Substitutions in a nanobody against Pcc1

The target was the transcription factor Pcc1 from Galdieria.

Target sequence: MESESSTWPCYEEHWVPFASPDLALVALKSIQADPELRPNQVKRILSVQDNSLHVQLYAKDERALRMALQSLQQMIYVVQTAITWFSTDYWKTAA

Starting nanobody sequence: QVQLQESGGGLVQAGGSLRLSCAASGSLPSHYFMGWYRQAPGKQREFVAISLDDRTKYAGSVKGRFTISRDNAKNTVYLQMNSLEPEDTAVYYCNVRQFFNTYWGQGTQVTVSA

In silico complex, binder last:
Amino acid sequence: MESESSTWPCYEEHWVPFASPDLALVALKSIQADPELRPNQVKRILSVQDNSLHVQLYAKDERALRMALQSLQQMIYVVQTAITWFSTDYWKTAA
Amino acid sequence: QVQLQESGGGLVQAGGSLRLSCAASGSLPSHYFMGWYRQAPGKQREFVAISLDDRTKYAGSVKGRFTISRDNAKNTVYLQMNSLEPEDTAVYYCNVRQFFNTYWGQGTQVTVSA
């Protein structure tokens, strides 16, 4: 993978499963509506792959990566909670 | 790593009751989902009940008969199953979800005879 001038040496990726691609897309759109506040320190890429929200985080250093992960975890918690309580399909998710 | 240990399954006659327990080992951060799913032979795993903090939700087929509860100090979730029917026969799985992590127990067999 090529990065611009190796600006983003710290990297993590995660997959967050949902009951369907439609629910994963709801999660993606919900999180993208809250823009990255520190775009010169963190690059956040979100996509849907099958039933999962695929998360890629690039950061300038380990501290920036940790802060971005913590913020993203909070947003994921809010989305998972909302989908669990208000969607008819969330509880159909199996492992 | 989080490991889940289910207990309390067994054989019971229709109309009877069972109480399942699931203890999570390890240190869990706050605000995690704990719940129960079940899988009958030849069927897909289906949702039974879930708890987050003091909120609960149930599958329609068990609402009014099953009660989920939890003891956060012990990281343990319970499923009280009353008025059991043969259709409740399944392997019951404990589930914990938080952010990127999903953990499953190995399951406990519940068999309800007519």

All structures and all effects on binding described here were computed, not measured.

Under F100D, in the nanobody's CDR3 loop, the predicted interface became neither stronger nor weaker. Phe100 had rested against target His14, Val16, Leu69, Gln73 and Ile76. The shorter aspartate reached only His14 and Val16, but formed a hydrogen bond to the histidine, while binder Phe99 moved onto the same pair. These gains may have offset the loss of the ring. The starting design remained the parent sequence.

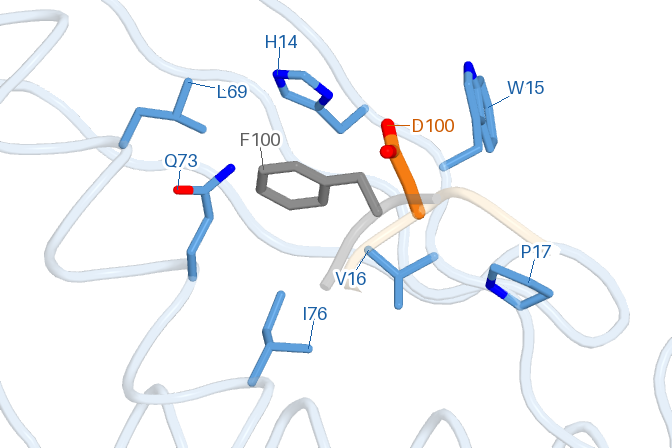
F100D is shown with the old side chain in gray, the new one in orange and target residues, including His14, Val16 and Ile76, in blue. Throughout, dashed lines are the polar contacts of just the one model drawn; the description keeps to bonds found in a majority of the models.

With F99L, binding was likely to be poorer. Binder Phe99 had lain against target Gln73 and Tyr77, with its backbone hydrogen-bonded to target Gln80. The leucine mutant could not be placed reliably, so its contacts were unknown. Perhaps a branched side chain fitted this helical surface less well than a flat ring.

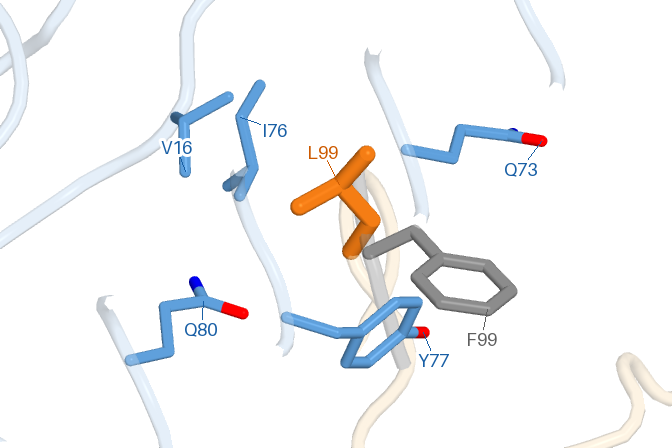
F99L is shown near target Gln73, Tyr77 and Gln80.

F99G pushed predicted binding upward. Glycine gave up the side-chain contacts but kept the backbone hydrogen bond to target Gln80. Next door, binder Gln98 gained hydrogen bonds to target Gln73 through its backbone and side chain, and binder Phe33 took over from binder His31 against target Tyr77. The room and flexibility that glycine brings probably let the loop settle differently. This mutant became the parent sequence.

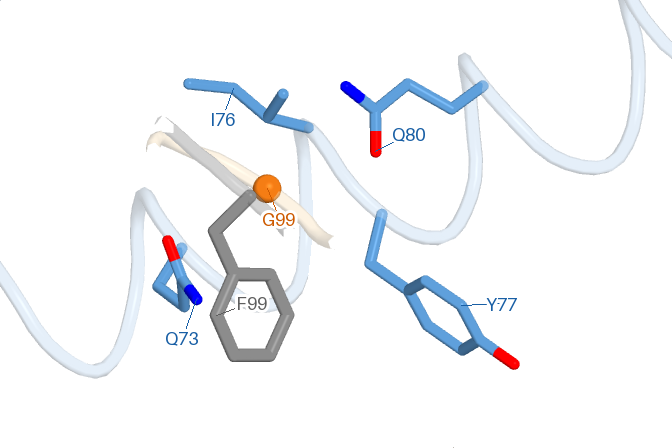
F99G is shown with target Gln73, Ile76, Tyr77 and Gln80.

Under G99F and T102S together, the modelled interface became weaker. The restored ring lay against target Gln73 and Tyr77 again, and binder Gln98 lost its hydrogen bonds to Gln73. Binder Thr102 had only grazed target Pro17, and serine made no lasting contact. Reversal of the previous gain seemed the likelier cause, although this mutant did not separate the substitutions.

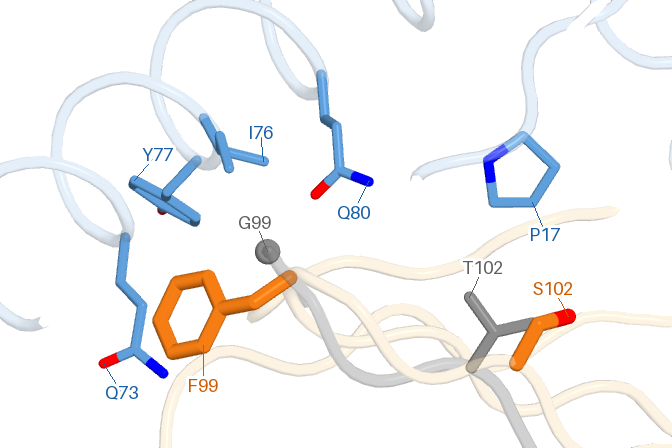
G99F and T102S are shown with target Pro17, Gln73, Tyr77 and Gln80.

With G99Y, binding was expected to be poorer. Tyrosine covered target Gln73 and Tyr77, but the backbone hydrogen bond to target Gln80 disappeared, as did the bonds from binder Gln98 to Gln73. In this loop, the added packing apparently did not repay the lost polar contacts, and Gly99 stayed.

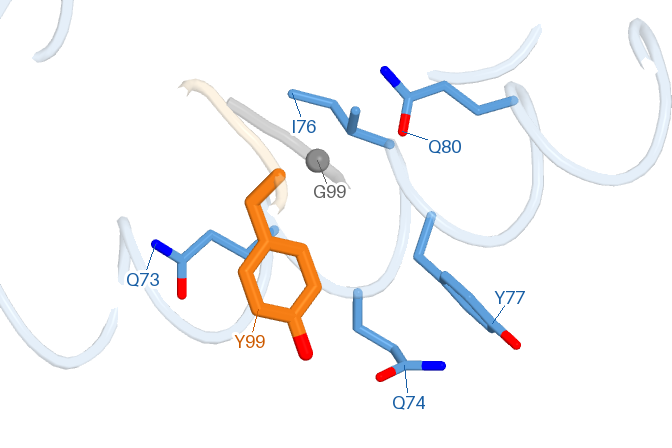
G99Y is shown beside target Gln73, Tyr77 and Gln80.

R55I and F100T together pushed predicted binding sharply downward. In the parent sequence, Arg55 of CDR2 leaned on target Trp85, and Phe100 sat among target His14, Val55, Leu69, Leu72, Gln73 and Ile76. The mutant yielded no trustworthy complex. Both new side chains were shorter and branched close to the backbone, so either could have cost packing.

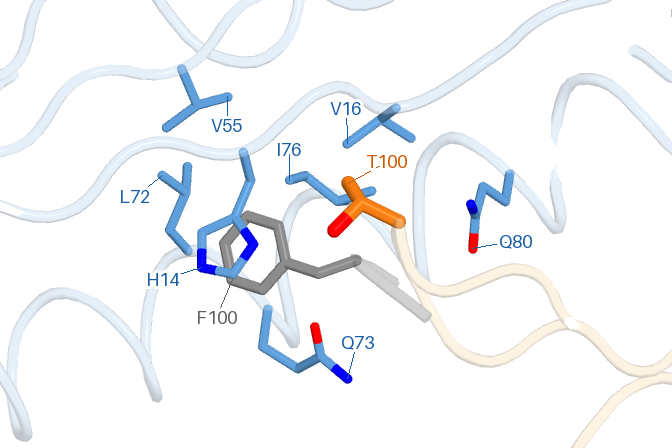
F100T is shown near target His14, Leu72 and Ile76, with the mutant laid onto the earlier design's pose.

Under R55W, the computed interface became much weaker. Binder Arg55 had contacted target Trp85, a pairing in which a long, positively charged side chain can lie along an aromatic face. A rigid, neutral tryptophan may have been unable to do the same, but there was no dependable model in which to check this.

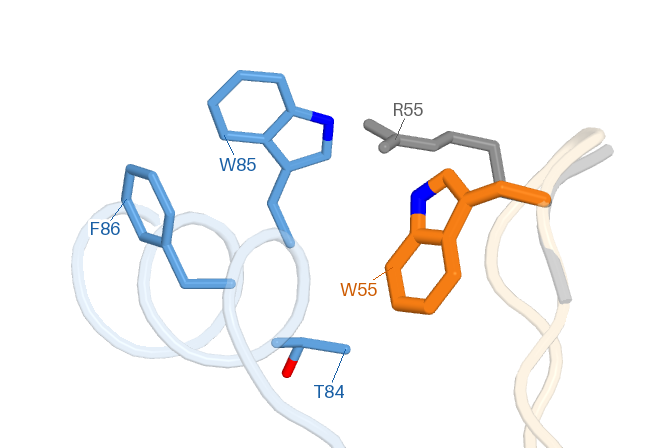
R55W is shown with target Thr84, Trp85 and Phe86.

With Q98L, in CDR3, binding was likely to be far poorer. Gln98 had hydrogen-bonded to target Gln73 and rested on target Tyr77. Leucine is similar in size but has no amide to donate or accept a hydrogen bond. The mutant's placement was uncertain, so the need for that amide remained an inference.

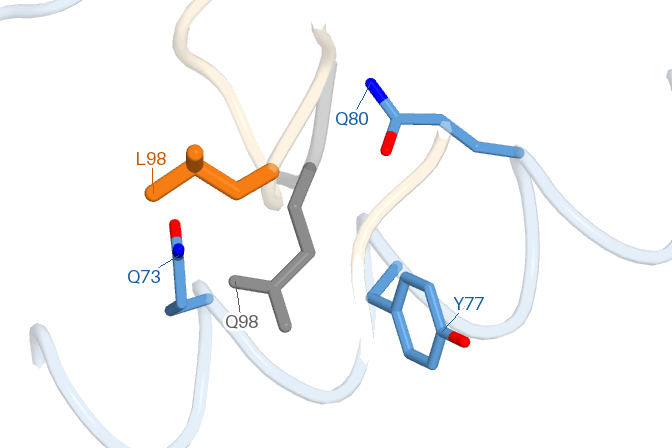
Q98L is shown near target Gln73, Tyr77 and Gln80, with the mutant superimposed on the earlier design's pose.

F100H drove predicted binding far down, and no convincing complex emerged. Histidine offered a smaller, more polar ring to the largely hydrophobic patch around target Leu69, Leu72 and Ile76. Polarity alone could not explain this, since aspartate had been tolerated in the starting design. Possibly the loop depended more heavily on Phe100 once its neighbor was glycine and no second ring could compensate.

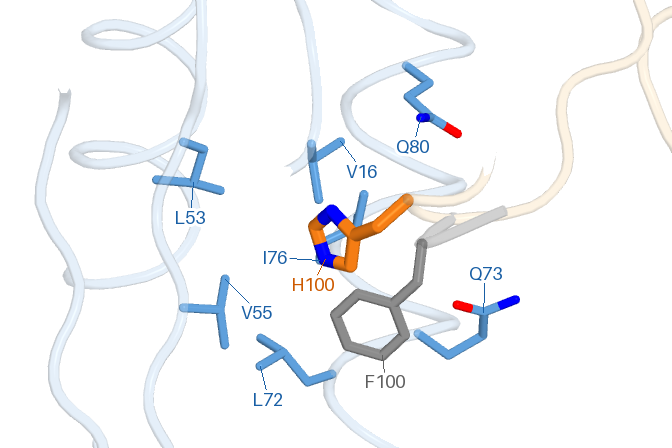
F100H is shown near target Val16, Leu72 and Ile76, with the mutant overlaid on the earlier design's pose.

Under H31Y and G99F, the modelled interface became much weaker. His31, in CDR1, had only brushed target Tyr77, while binder Gly99 had made its backbone bond to target Gln80. The new rings might have crowded each other around Tyr77, but the mutant had no reliable structure to show it.

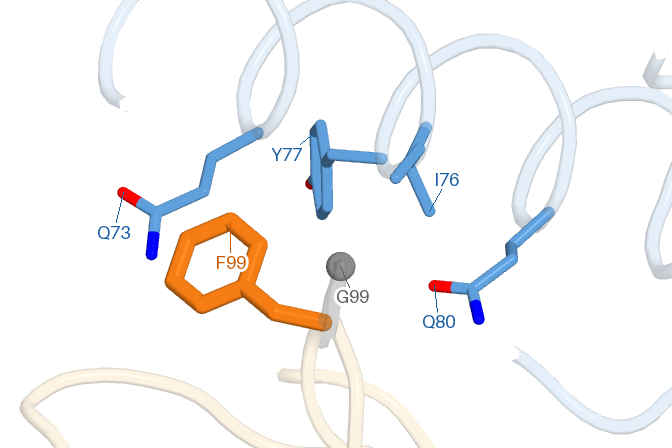
G99F is shown with target Gln73, Ile76, Tyr77 and Gln80.

With K57Y, in CDR2, binding was expected to be far poorer. Lys57 had reached along target Trp85 and Trp91 and hydrogen-bonded to the backbone of target Thr84. The new contacts could not be established, but a stiff tyrosine probably could not replace a flexible hydrocarbon chain tipped with an amine.

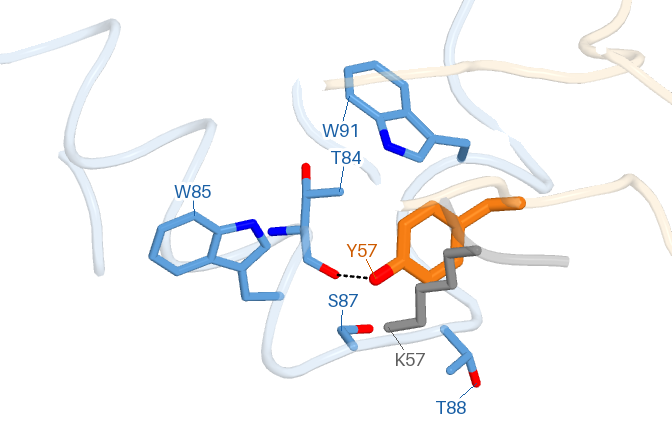
K57Y is shown near target Thr84, Trp85 and Trp91.

F33Y, in CDR1, pushed computed binding steeply downward. Phe33 had fitted against Tyr77, Gln80, Thr81 and Thr84 on the target helix. Tyrosine adds only a hydroxyl, which suggested that the site lacked either room or a partner for it, though the mutant could not be positioned with confidence. The parent sequence still carried F99G alone.

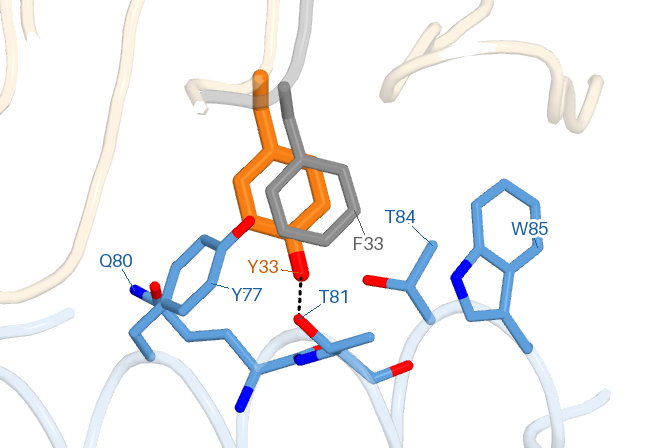
F33Y is shown with target Tyr77, Gln80, Thr81 and Thr84.

Under G99Y and F100W, the predicted interface became stronger. Trp100 spread across target His14, Val16, Leu69, Leu72, Gln73 and Ile76, and made a hydrogen bond to His14 that phenylalanine, lacking a ring nitrogen, could not offer. Tyr99 lay against target Gln73 and Tyr77 and kept the backbone bond to Gln80. Binder His31 and Leu52 gained packing on target Tyr77 and Thr81, respectively, although binder Gln98 lost its bonds to Gln73. Because G99Y alone had set the same parent sequence back, the tryptophan appeared to make the difference. Both substitutions were carried forward.

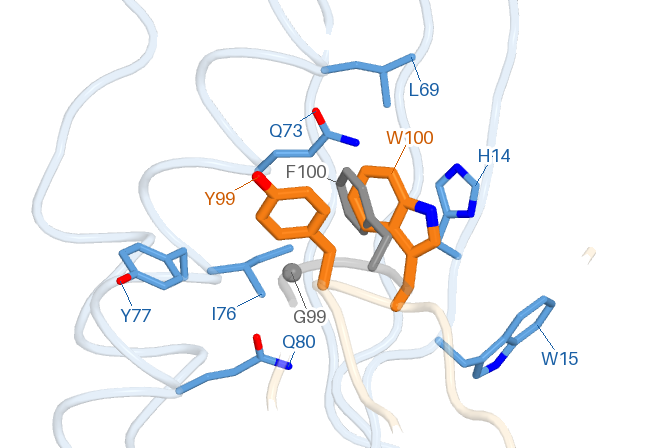
G99Y and F100W are shown with target His14, Leu69, Gln73, Ile76 and Tyr77.

With Y99L, binding was likely to be poorer. Leucine kept the contacts with target Gln73, Tyr77 and Gln80 and even added Ile76, while binder Ile50 lost touch with target Thr84. These changes did not clearly explain the result. Leucine had now fallen short of both phenylalanine and tyrosine here, however, suggesting that a flat ring suited the surface better.

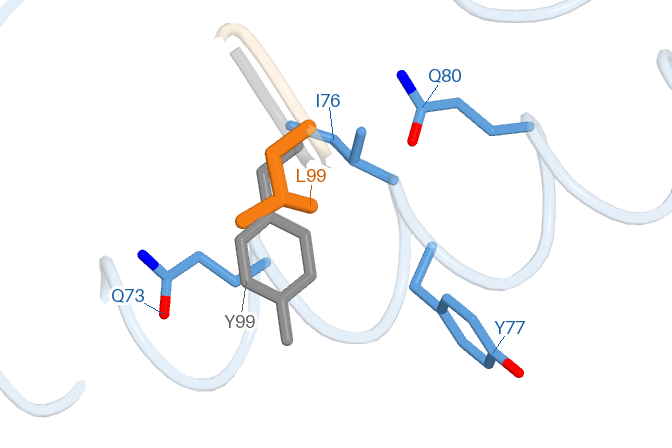
Y99L is shown beside target Gln73, Ile76, Tyr77 and Gln80.

T102S left predicted binding essentially where it was. Binder Thr102 had only skimmed target Pro17, serine found no steady partner, and the other contacts held. The missing methyl group seemed to matter little at this edge of the interface, and the parent sequence kept threonine.

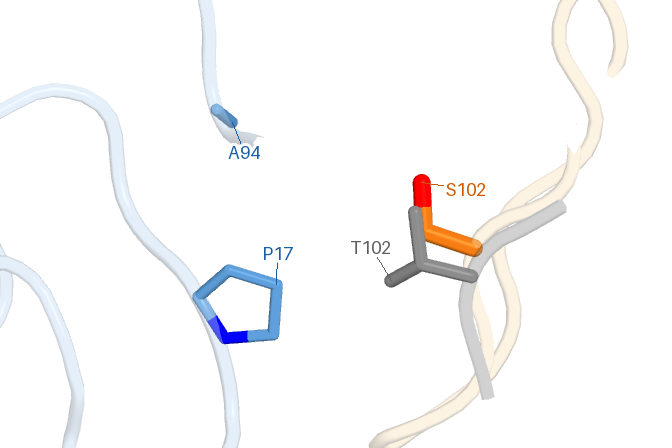
T102S is shown with target Pro17 and Ala94.

Under W100L, the computed interface became much weaker, with no credible arrangement of the complex. Leucine is hydrophobic, but it could not supply the side-chain hydrogen bond to target His14. It was probably also too small to span the target's strand and helix as Trp100 had.

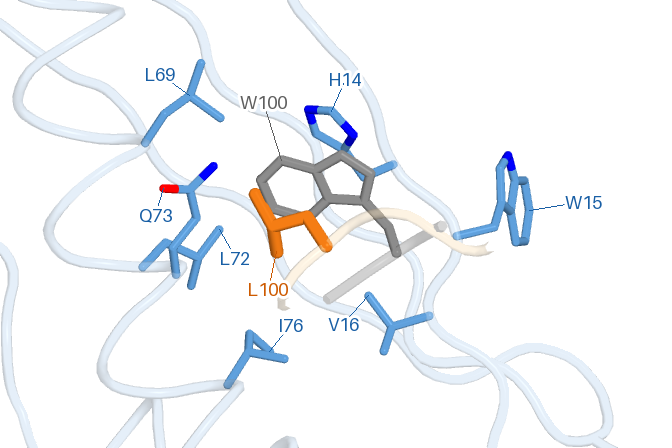
W100L is shown near target His14, Val16, Leu69 and Ile76.

With L52F, in CDR2, binding was expected to be better. Leu52 had touched target Tyr77, Thr81 and Trp85, whereas phenylalanine lay against Thr81, Thr84 and Trp85. Target Tyr77 gained packing from binder Phe33 and Asp53, along with a hydrogen bond from the aspartate, while binder Ile50 lost its contact with Thr84. The larger ring seemed both to cover the helix well and to help its neighbors engage. L52F joined the parent sequence.

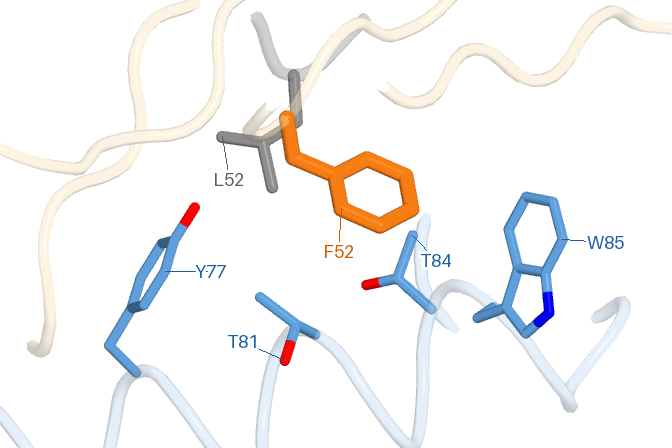
L52F is shown with target Tyr77, Thr81, Thr84 and Trp85.

D53I pushed predicted binding far downward. Binder Asp53 had both touched and hydrogen-bonded to target Tyr77, but isoleucine made only glancing contact with Tyr77 and Thr81. Binder Arg97 also traded packing on target Pro17 for Trp91. A carboxylate can accept a hydrogen bond from a tyrosine hydroxyl and a hydrocarbon cannot, which plausibly accounted for much of the loss.

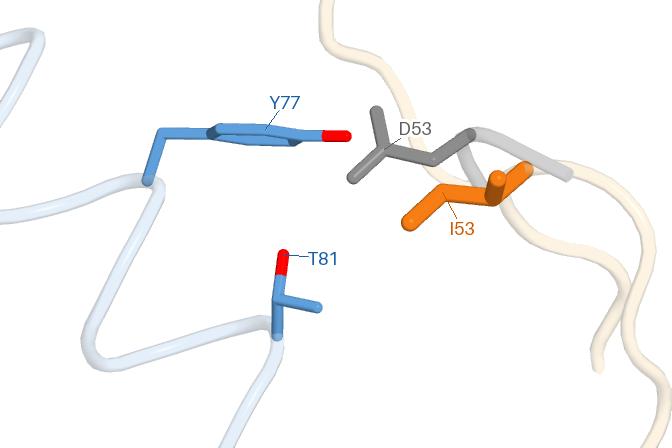
D53I is shown beside target Tyr77 and Thr81.

Under H31Y and K57L, the modelled interface became weaker. Tyr31 rested on target Tyr77 as histidine had. Lys57 had hydrogen-bonded to the backbone of target Thr84, Trp85 and Ser87 and lain against Trp85 and Trp91, whereas leucine touched only target Thr88. Binder Phe33 and Phe52 also lost contact with Thr84 and Trp85, respectively. The contacts pointed toward the missing lysine, though neither substitution was tested alone.

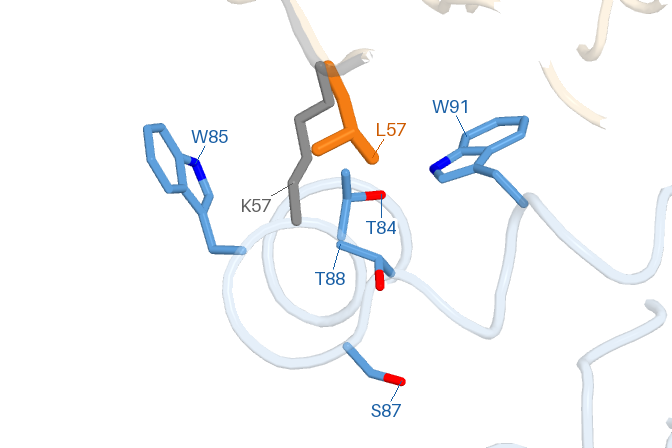
K57L is shown with target Thr84, Trp85, Ser87, Thr88 and Trp91.

The best design overall carried L52F, F99Y and F100W relative to the start. It was predicted to bind far better than the starting nanobody, and its interface was modelled with moderate confidence.

Final nanobody sequence: QVQLQESGGGLVQAGGSLRLSCAASGSLPSHYFMGWYRQAPGKQREFVAISFDDRTKYAGSVKGRFTISRDNAKNTVYLQMNSLEPEDTAVYYCNVRQYWNTYWGQGTQVTVSA

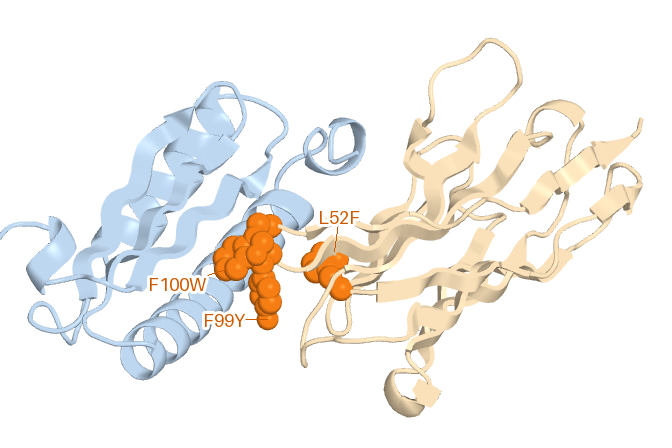
The whole final complex is shown with the target in pale blue, the binder in pale orange and the side chains that differ from the start as orange spheres.

Taken together, the predictions favored a binder that laid aromatic rings along the target helix and secured them with hydrogen bonds. In CDR3, they favored tryptophan at position 100, which covered the hydrophobic patch around target Leu69 and Ile76 while bonding to His14. Position 99 depended on that neighbor. Beside Phe100, glycine did best and Gln98 supplied hydrogen bonds to target Gln73. Beside Trp100, tyrosine did better than leucine. Both favored arrangements kept the backbone bond to target Gln80.

Elsewhere on the binder, the models favored phenylalanines at positions 33 and 52 against target Thr81 and Thr84, aspartate at 53 as a partner for target Tyr77, and long, positively charged side chains at 55 and 57 beside target Trp85, with Lys57 also reaching the target backbone. They disfavored a hydroxyl on Phe33, leucine at 99, histidine or leucine at 100, aromatic replacements for Arg55 or Lys57, and purely hydrocarbon side chains where Asp53 or Gln98 made hydrogen bonds.